# Editing a minibinder against head decoration protein

The target, head decoration protein: MTTETYSPDDFILGPDLVVTTVGHFQGGINVPRLTPIMLDATVGTFKVWDGSVGKAIGLTATAVNTGSSSADCSYGPYYKSGSFRYTAINWGTVTDVAKRKSAFAGTPISVG

The starting binder, 94 residues long: SIIVNRYSKHRIEVIVDGRYSVDVEVKDGKVILVFRDKNGNVLLRRELPLDNGRVSPSVRERAIAISKDFFRKKSGLKYQHQLEVILIMFFLQQ

The predicted pose of the binder on its target:
Amino acid sequence: MTTETYSPDDFILGPDLVVTTVGHFQGGINVPRLTPIMLDATVGTFKVWDGSVGKAIGLTATAVNTGSSSADCSYGPYYKSGSFRYTAINWGTVTDVAKRKSAFAGTPISVG
Amino acid sequence: SIIVNRYSKHRIEVIVDGRYSVDVEVKDGKVILVFRDKNGNVLLRRELPLDNGRVSPSVRERAIAISKDFFRKKSGLKYQHQLEVILIMFFLQQ
């Protein structure tokens, strides 16, 4: 038997309900929770958002650690809508604030 | 707070604010949900048959919806997204 304790999360802004769903993550991903993700248009699996304006479609709901090869894809939860605190998001290597603020343009995700 | 007790690969207990809990087990061709108060009294029991021997997305979504509704009525919206993530992770491992 193992026991885990979860404190209330404080990264969700306002009254918007967060919608969580399951995504298929490609191999080679090692990121913390609340990392922007995008679709790989060729294969339809999720990958880490690369800074492309308007291409982020969700945030990882847990840490995602897939294996090193393409065969190591795995399913996991992600947030597809909601209002999230800017400082809680793990932007990775994308440092440009304008890119960060436009990442989710046209999606039901807002960043505050 | 939420406390998660993992008894086996196929059974967890999720306790919300020390007041209400759900015991979730995948066993005997079904998902079994047992909701209790802090004294251990059973408040609700639901069983969902597996879909071709597995916890399909449909079965998972029904189990999660039942659980979210129970805790929304008892504990409000505060833990809804965390409860959902915990249950998704549990069911994806089945």
């Amino acid at each position: 038997m193992t026991t885990e304790t979860y404190s209330p999360d404080d990264f969700i802004l306002g009254p918007d309900l967060v919608v969580t769903t399951v995504g298929h993550f490609q191999g080679g991903i090692n990121v913390p929770r609340l990392t922007p993700i995008m679709l790989d248009a060729t294969v339809g699996t999720f990958k880490v958002w690369d800074g492309s304006v308007g291409k982020a479609i969700g945030l990882t709901a847990t840490a995602v650690n897939t294996g090193s090869s393409s065969a190591d894809c795995s399913y996991g939860p992600y947030y597809k809508s909601g209002s999230f605190r800017y400082t809680a998001i793990n932007w990775g290597t994308v440092t440009d604030v304008a890119k960060r603020k436009s990442a989710f343009a046209g999606t039901p995700i807002s960043v505050g | 707070s939420i406390i998660v007790n993992r008894y086996s690969k196929h059974r967890i207990e999720v306790i919300v604010d020390g007041r209400y809990s759900v015991d979730v087990e995948v066993k005997d061709g079904k998902v079994i949900l047992v909701f209790r108060d802090k004294n251990g009294n059973v408040l609700l029991r639901r069983e969902l048959p597996l879909d071709n021997g597995r916890v399909s997305p449909s079965v998972r979504e029904r189990a999660i919806a039942i659980s979210k509704d129970f805790f929304r009525k008892k504990s409000g919206l505060k833990y809804q997204h965390q409860l959902e993530v915990i249950l998704i992770m549990f069911f994806l491992q089945q």

The binder's first strand pairs with the target's N-terminal strand through backbone hydrogen bonds to T2, E4 and Y6. Its second helix lies across target loop residues P8, D9, I12 and T62 and strand residues V22, Y75, P77 and Y79.

All structures and outcomes here are computed predictions, plausible but untested by experiment. Edits are always to the binder, and each trial is compared with the parent sequence, the best design up to that point.

## The first strand and the second helix

Q: The I3T/N5H variant and the parent sequence bind the target about equally. True or false?

A: True, as predicted. Binder position 3 only grazes the target with either side chain. Binder H5 keeps asparagine's contact with target M1 and hydrogen bond to target T3, and also rests against that threonine. The interactions change little, and neither edit is kept.

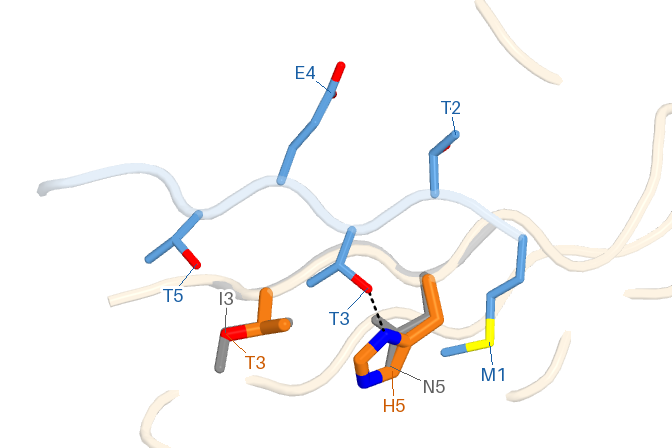
N5H and I3T beside target M1 through T5, with old side chains gray, new ones orange and target residues blue. Each close-up shows one of several predicted models, with close polar atoms joined by dashes; some don't hold up in repeat predictions, and the text doesn't count them.

Q: Does R6N/Y79F weaken binding?

A: No, predicted binding looks unaffected. Binder N6 keeps the backbone pairing with target T2 and adds hydrogen bonds to target T2 and E4. Binder F79 meets target P8 as tyrosine did. The added bonds bring no evident gain, perhaps because they merely replace bonds to water. The parent sequence stays.

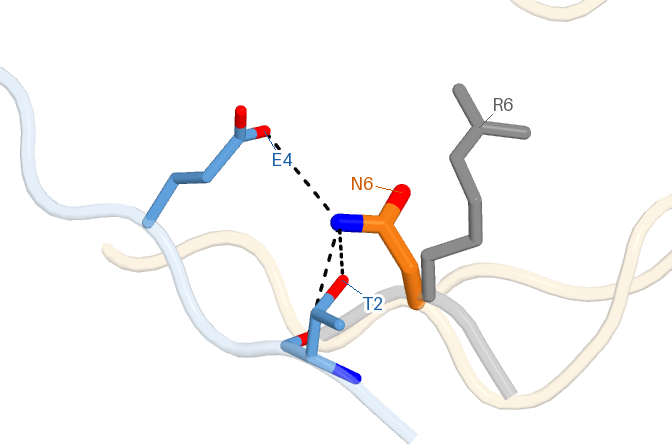
R6N with target T2 and E4.

Q: Imagine a binder that differs from the parent sequence only by K78R/V85D. How would its affinity compare?

A: Predicted affinity is lower. The variant cannot be placed reliably, so its contacts are unknown. Binder K78 lay against target P8, while V85 sat close to target T20, A61, T62, P77 and Y79. Burying a charge there could be costly, but the edits are not separated. Both are dropped.

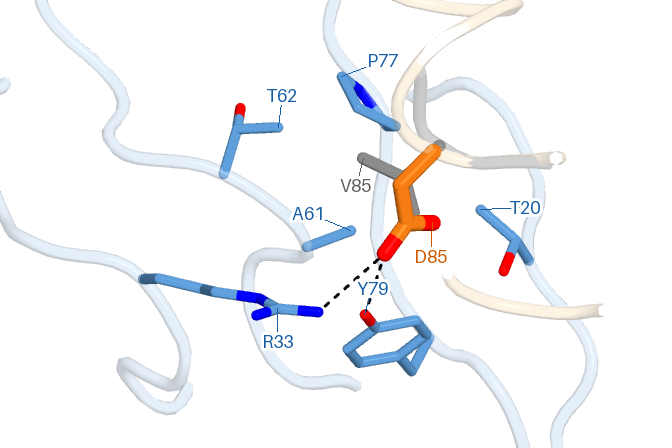
V85D among target T20, R33, A61, T62, P77 and Y79.

Q: S1W/V4K/E84Q/L92W leaves binding about the same. True or false?

A: False; predicted binding is far worse, with no dependable bound structure. Binder S1 and E84 were peripheral, but V4 lay against target Y6, and L92 against target V22 and Y75. A charge at the first contact or extra bulk at the second might disrupt the fit. Nothing is kept.

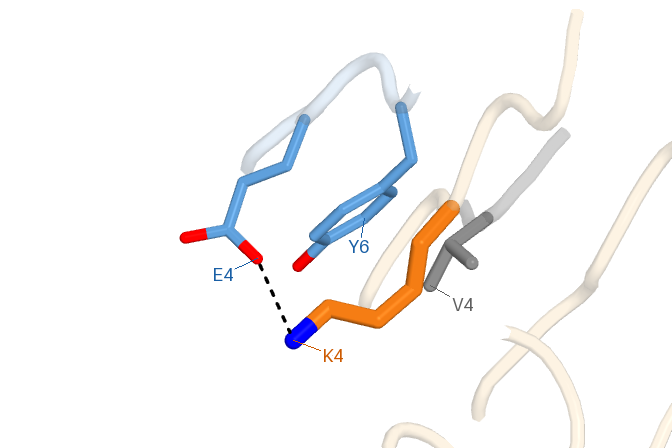
V4K with target E4 and Y6.

Q: Does L44M/Y79R/Q82H/M89K weaken binding?

A: No, the prediction is about level. Binder positions 78 and 79 lose target P8. Binder H82 gives up a hydrogen bond to target S7, keeps one to D9 and gains contact with Y6. Binder K89 still lies along target T62 and P77, plausibly using its hydrocarbon stem. Binder E84 gains a hydrogen bond to target T20, and position 44 makes no lasting contact. Gains and losses may cancel, and the parent sequence stays.

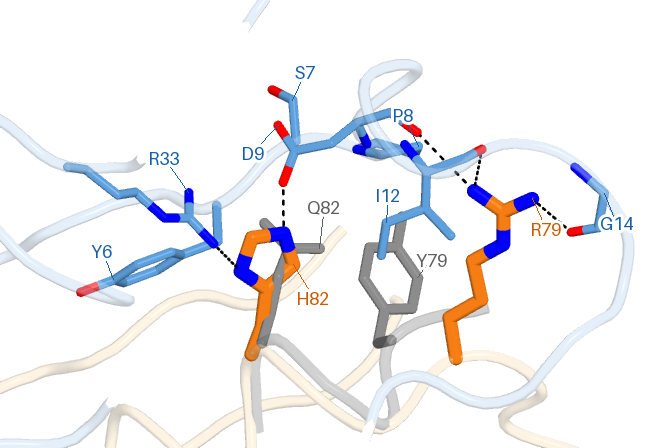
Q82H and Y79R near target Y6 through D9, I12, G14 and R33.

Q: How would affinity compare with S1T/H81F/V85L/L92Y?

A: It is predicted to be far lower, and the binder's placement becomes uncertain. Binder H81 had hydrogen-bonded to target D9, which phenylalanine cannot do. The helix also gains bulk at 85 and at 92, which faced target V22 and Y75. Crowding is possible, though no single edit can be blamed. All are discarded.

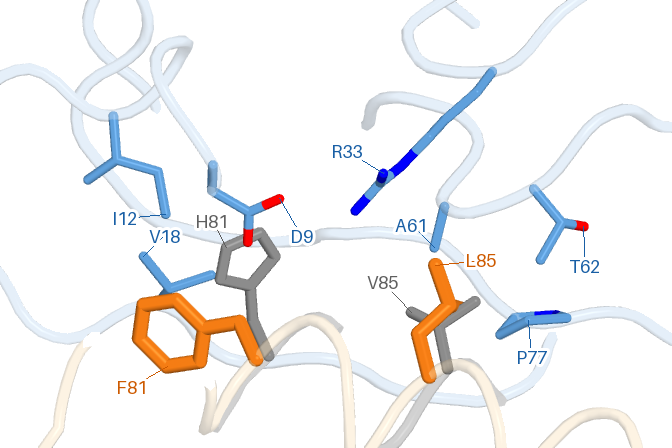
H81F and V85L near target D9, I12, V18, R33, A61, T62 and P77.

## The contacts around target E4, Y6 and I12

Q: The R6H/H81L variant and the parent sequence bind about equally. True or false?

A: False; the variant is predicted to bind better. Binder H6 keeps the backbone pairing, rests against target T2 and E4, and hydrogen-bonds to E4. Binder L81 gives up target D9 and Y79 and settles against I12 and V18, a nonpolar patch that should suit leucine. Binder I88 loses target V22. Either edit could supply the gain, and both enter the parent sequence.

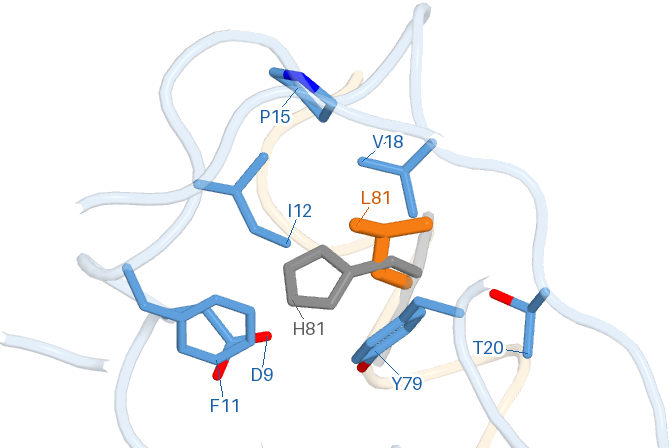
H81L among target D9, F11, I12, P15, V18, T20 and Y79.

Q: Does H6L/I88V weaken binding?

A: Yes, in the prediction it does. Binder L6 retains the backbone pairing but loses histidine's side-chain contacts with target T2 and E4, including the hydrogen bond. The smaller binder V88 still reaches target P77. The loss at position 6 is the more visible explanation, though unproven. Neither edit is kept.

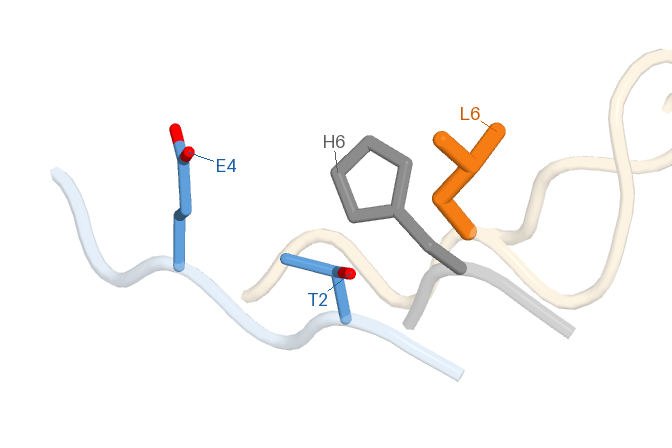
H6L with target T2 and E4.

Q: Suppose the parent sequence acquires H6Y/E84F. How would its affinity compare?

A: Computed affinity is lower. Binder Y6 still touches and hydrogen-bonds to target E4, but loses target T2, backbone pairing included. Binder F84 loses the contact glutamate had with target T20. The larger rings may fit these polar spots poorly, and both edits are dropped.

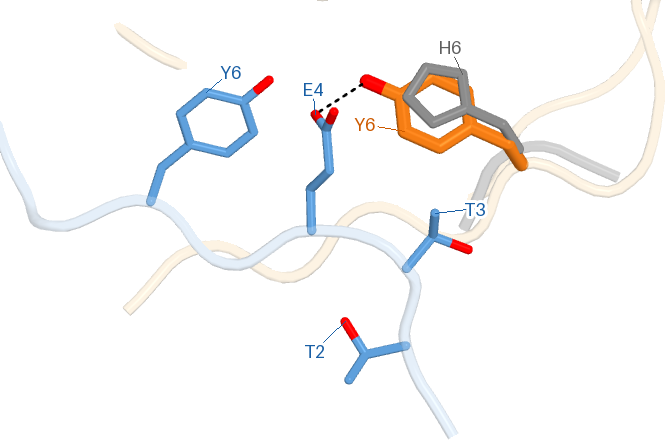
H6Y with target T2, T3, E4 and Y6.

Q: I2V/I86K leaves binding about the same. True or false?

A: True, according to the prediction. Binder V2 keeps its backbone bond to target Y6 but loses the side-chain contact, while K86 still lies against that tyrosine. Binder H6 loosens against target E4, but K78 gains target D9 and E84 hydrogen-bonds to target T20. These shifts may balance, and the parent sequence stays.

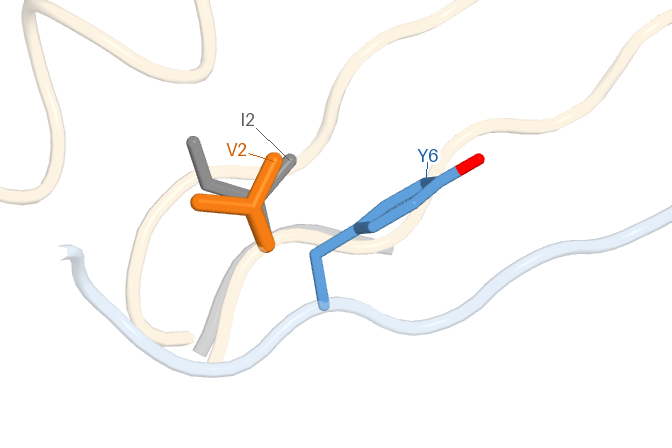
I2V with target Y6.

Q: Does S1I/V4H weaken binding?

A: Yes, predicted binding is weaker. Binder I1 gains target S7. Binder H4 keeps valine's contacts with target E4 and Y6 and adds a hydrogen bond to E4, while E84 bonds to target T20. However, binder N5 and H6 lose close contact with target M1 and E4, respectively. The strand may be less well seated, and the edits are discarded.

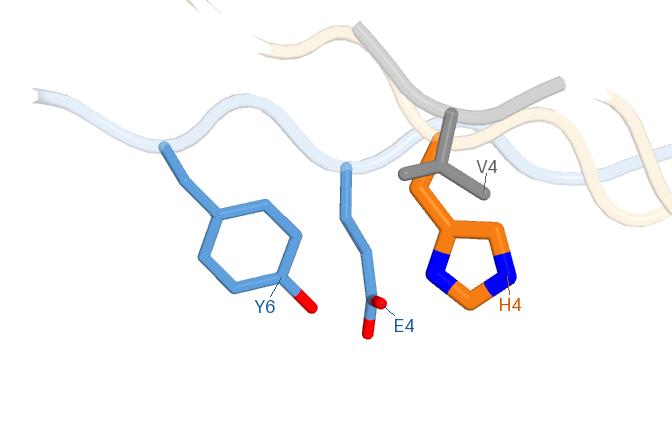
V4H with target E4 and Y6.

Q: What would V4K/E84L/M89N/L92F do to affinity?

A: Predicted affinity is far lower, and no reliable complex emerges. The original residues all touched the target: binder V4 at Y6, E84 at T20, M89 at T62 and P77, and L92 at V22 and Y75. Lysine at 4 and an aromatic at 92 again accompany a large loss, though neither is tested alone. Nothing is kept.

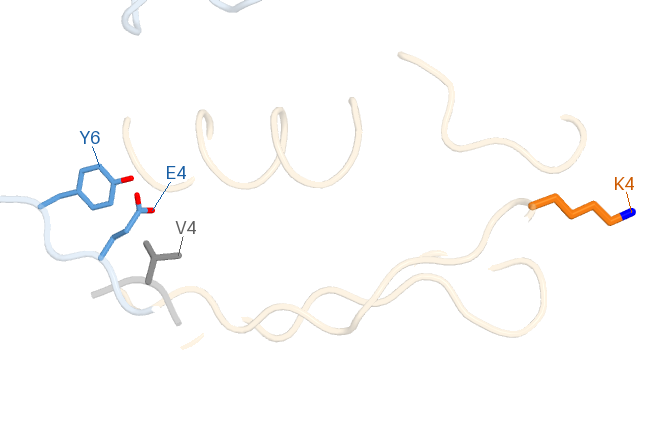
V4K with target E4 and Y6, the variant overlaid on the earlier design's pose.

## The helix along the target's loops

Q: The Y79N/L81V variant and the parent sequence bind about equally. True or false?

A: False; the variant binds better in the prediction. Binder positions 78 and 79 lose target P8. Binder V81 keeps target I12 and V18 and adds target Y79, while I88 regains target V22. Smaller side chains may let the helix settle differently, though the contacts do not show which edit helps. Both are carried forward.

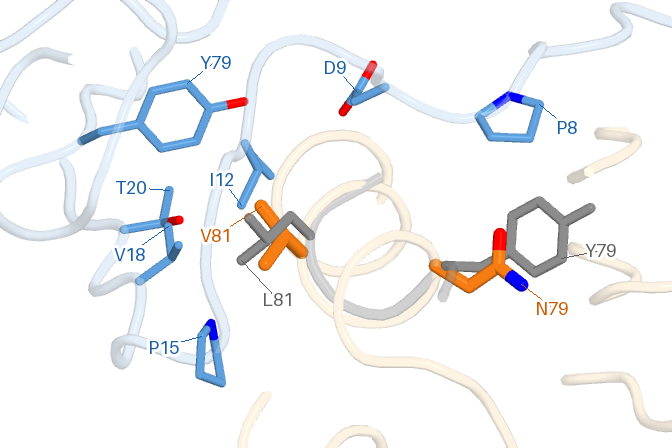
L81V and Y79N near target P8, D9, I12, P15, V18, T20 and Y79.

Q: Does I3T/N5H/K78P/V81L weaken binding?

A: No, it is predicted to strengthen it. Binder P78 rests against target P8, replacing lysine's contacts with target D9 and I12; proline is often comfortable near the start of a helix. Binder L81 trades target Y79 for F11 and keeps I12 and V18. Binder E84 hydrogen-bonds to target T20, while Q82 loses its bonds to target S7 and D9, and V85 eases off target Y79.

On the strand, binder T3 remains peripheral and H5 again rests against target T3. That pair made little difference earlier, which suggests the helix edits supply the gain. All four join the parent sequence.

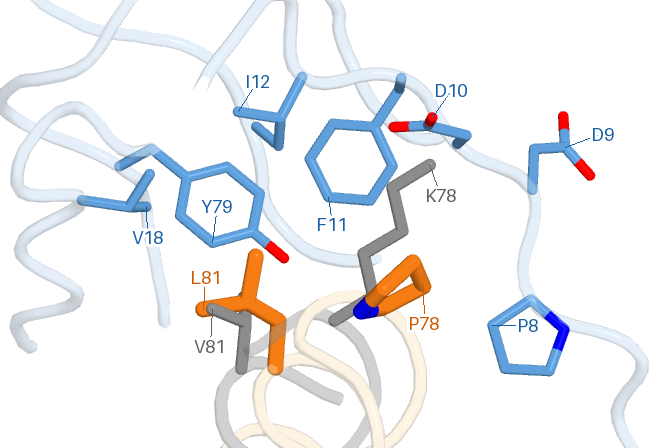
V81L and K78P near target P8 through I12, V18 and Y79.

Q: Imagine a version that differs only by K73E/P78K. How would its affinity compare?

A: Expected affinity is lower. Binder position 73 has no lasting target contact either way. Binder K78 leaves target P8 for D9, and Q82 recovers its hydrogen bonds, but L81 loses target F11 and E84 its bond to target T20. Proline may position the helix better, although an indirect effect of K73E remains possible. Both edits are dropped.

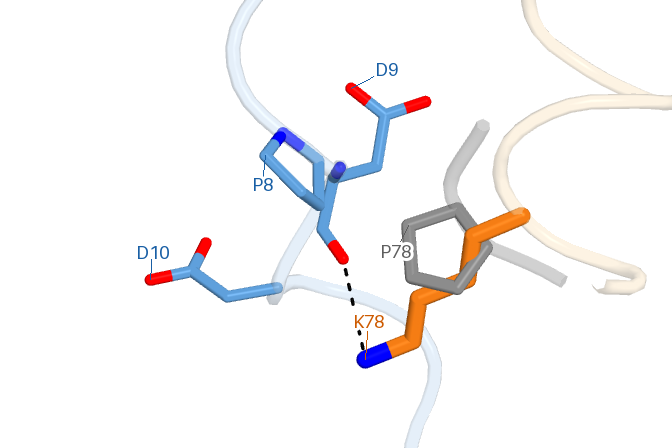
P78K with target P8, D9 and D10.

Q: L77Q/P78L/L81N/E84Q leaves binding about the same. True or false?

A: False; predicted binding is worse. Binder position 77 stays peripheral, L78 shifts from target P8 to I12, and Q84 bonds to the backbone of target T20. Binder N81 keeps target V18 but loses F11 and I12, suggesting that an amide covers this nonpolar patch poorly. Binder Q82 again bonds to target S7 and D9, yet the parent sequence stays.

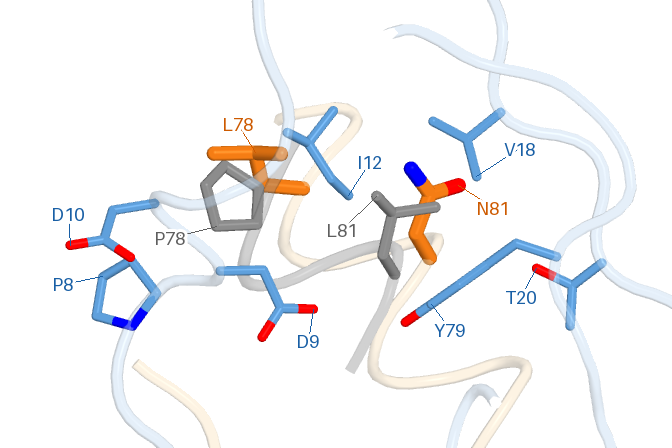
L81N and P78L near target P8, D9, D10, I12, V18, T20 and Y79.

Q: Does H6R/P78K/L81H/V85I weaken binding?

A: Yes, by a large predicted margin. Binder R6 forms a salt bridge with target E4 but loses histidine's close fit. Binder H81 hydrogen-bonds to target D9 and Y79 but leaves V18, and I85 presses against target A61 and Y79. Binder K78 loses target P8, and L92 loses target V22. Three edits undo changes from earlier gains, and the new polar bonds apparently cannot compensate. None is kept.

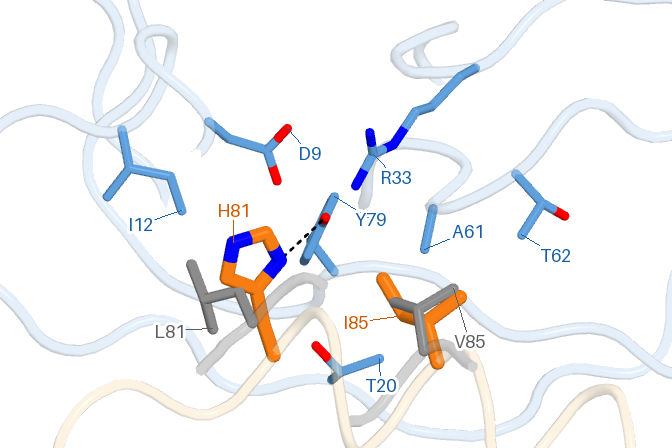
L81H and V85I near target D9, I12, T20, R33, A61, T62 and Y79.

Q: How would affinity compare with L44E/V85P?

A: It is predicted to be far lower. Binder P85 sits closer than valine to target A61, P77 and Y79, but proline in mid-helix removes a backbone hydrogen bond and may cause a kink. Binder P78 loses target P8, and H6 and E84 also lose interactions. Binder E44 makes no lasting target contact, though it could affect the fold. Both edits are discarded.

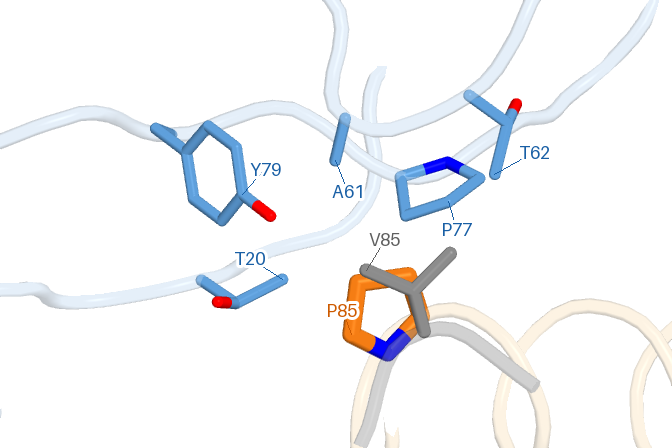
V85P among target T20, A61, T62, P77 and Y79.

## What this target wants

The best design carries I3T/N5H/R6H/K78P/Y79N/H81L. It is predicted to bind far better than the starting binder, with a confidently modelled interface.

Its sequence: SITVHHYSKHRIEVIVDGRYSVDVEVKDGKVILVFRDKNGNVLLRRELPLDNGRVSPSVRERAIAISKDFFRKKSGLPNQLQLEVILIMFFLQQ

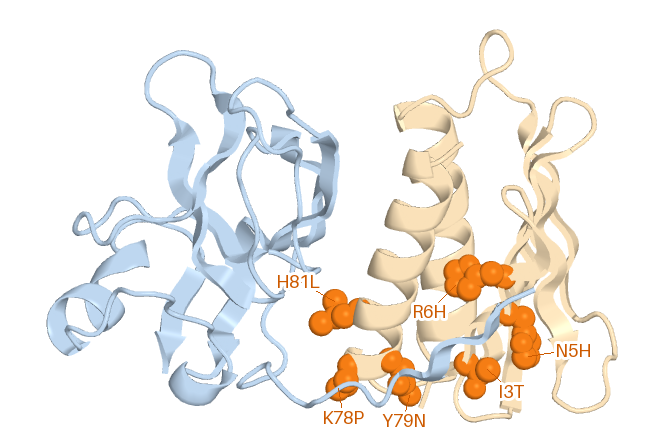
The whole final complex, with the target pale blue, the binder pale orange and side chains that differ from the start as orange spheres.

On the strand, the predictions favor backbone pairing from binder positions 2, 4 and 6 to target Y6, E4 and T2. They favor small nonpolar side chains at 2 and 4, and histidine at 6 to lie against target T2 and hydrogen-bond to E4. Binder positions 5 and 7 cover target M1, with asparagine or histidine serving at 5.

On the helix, they favor proline at 78 against target P8, leucine or valine at 81 against target I12 and V18, and glutamate at 84 beside target T20. Binder Q82 and I86 cover target Y6, while I88, M89 and L92 cover target P77, T62, V22 and Y75. Lysine appears tolerable at 86 and 89.

The predictions argue against replacing binder V4 or V85, placing an aromatic at 92, or returning to a polar side chain at 81, though each was tried only alongside other edits. Extra hydrogen bonds often bring no predicted gain here, so the favored design preserves strand pairing and nonpolar fit first.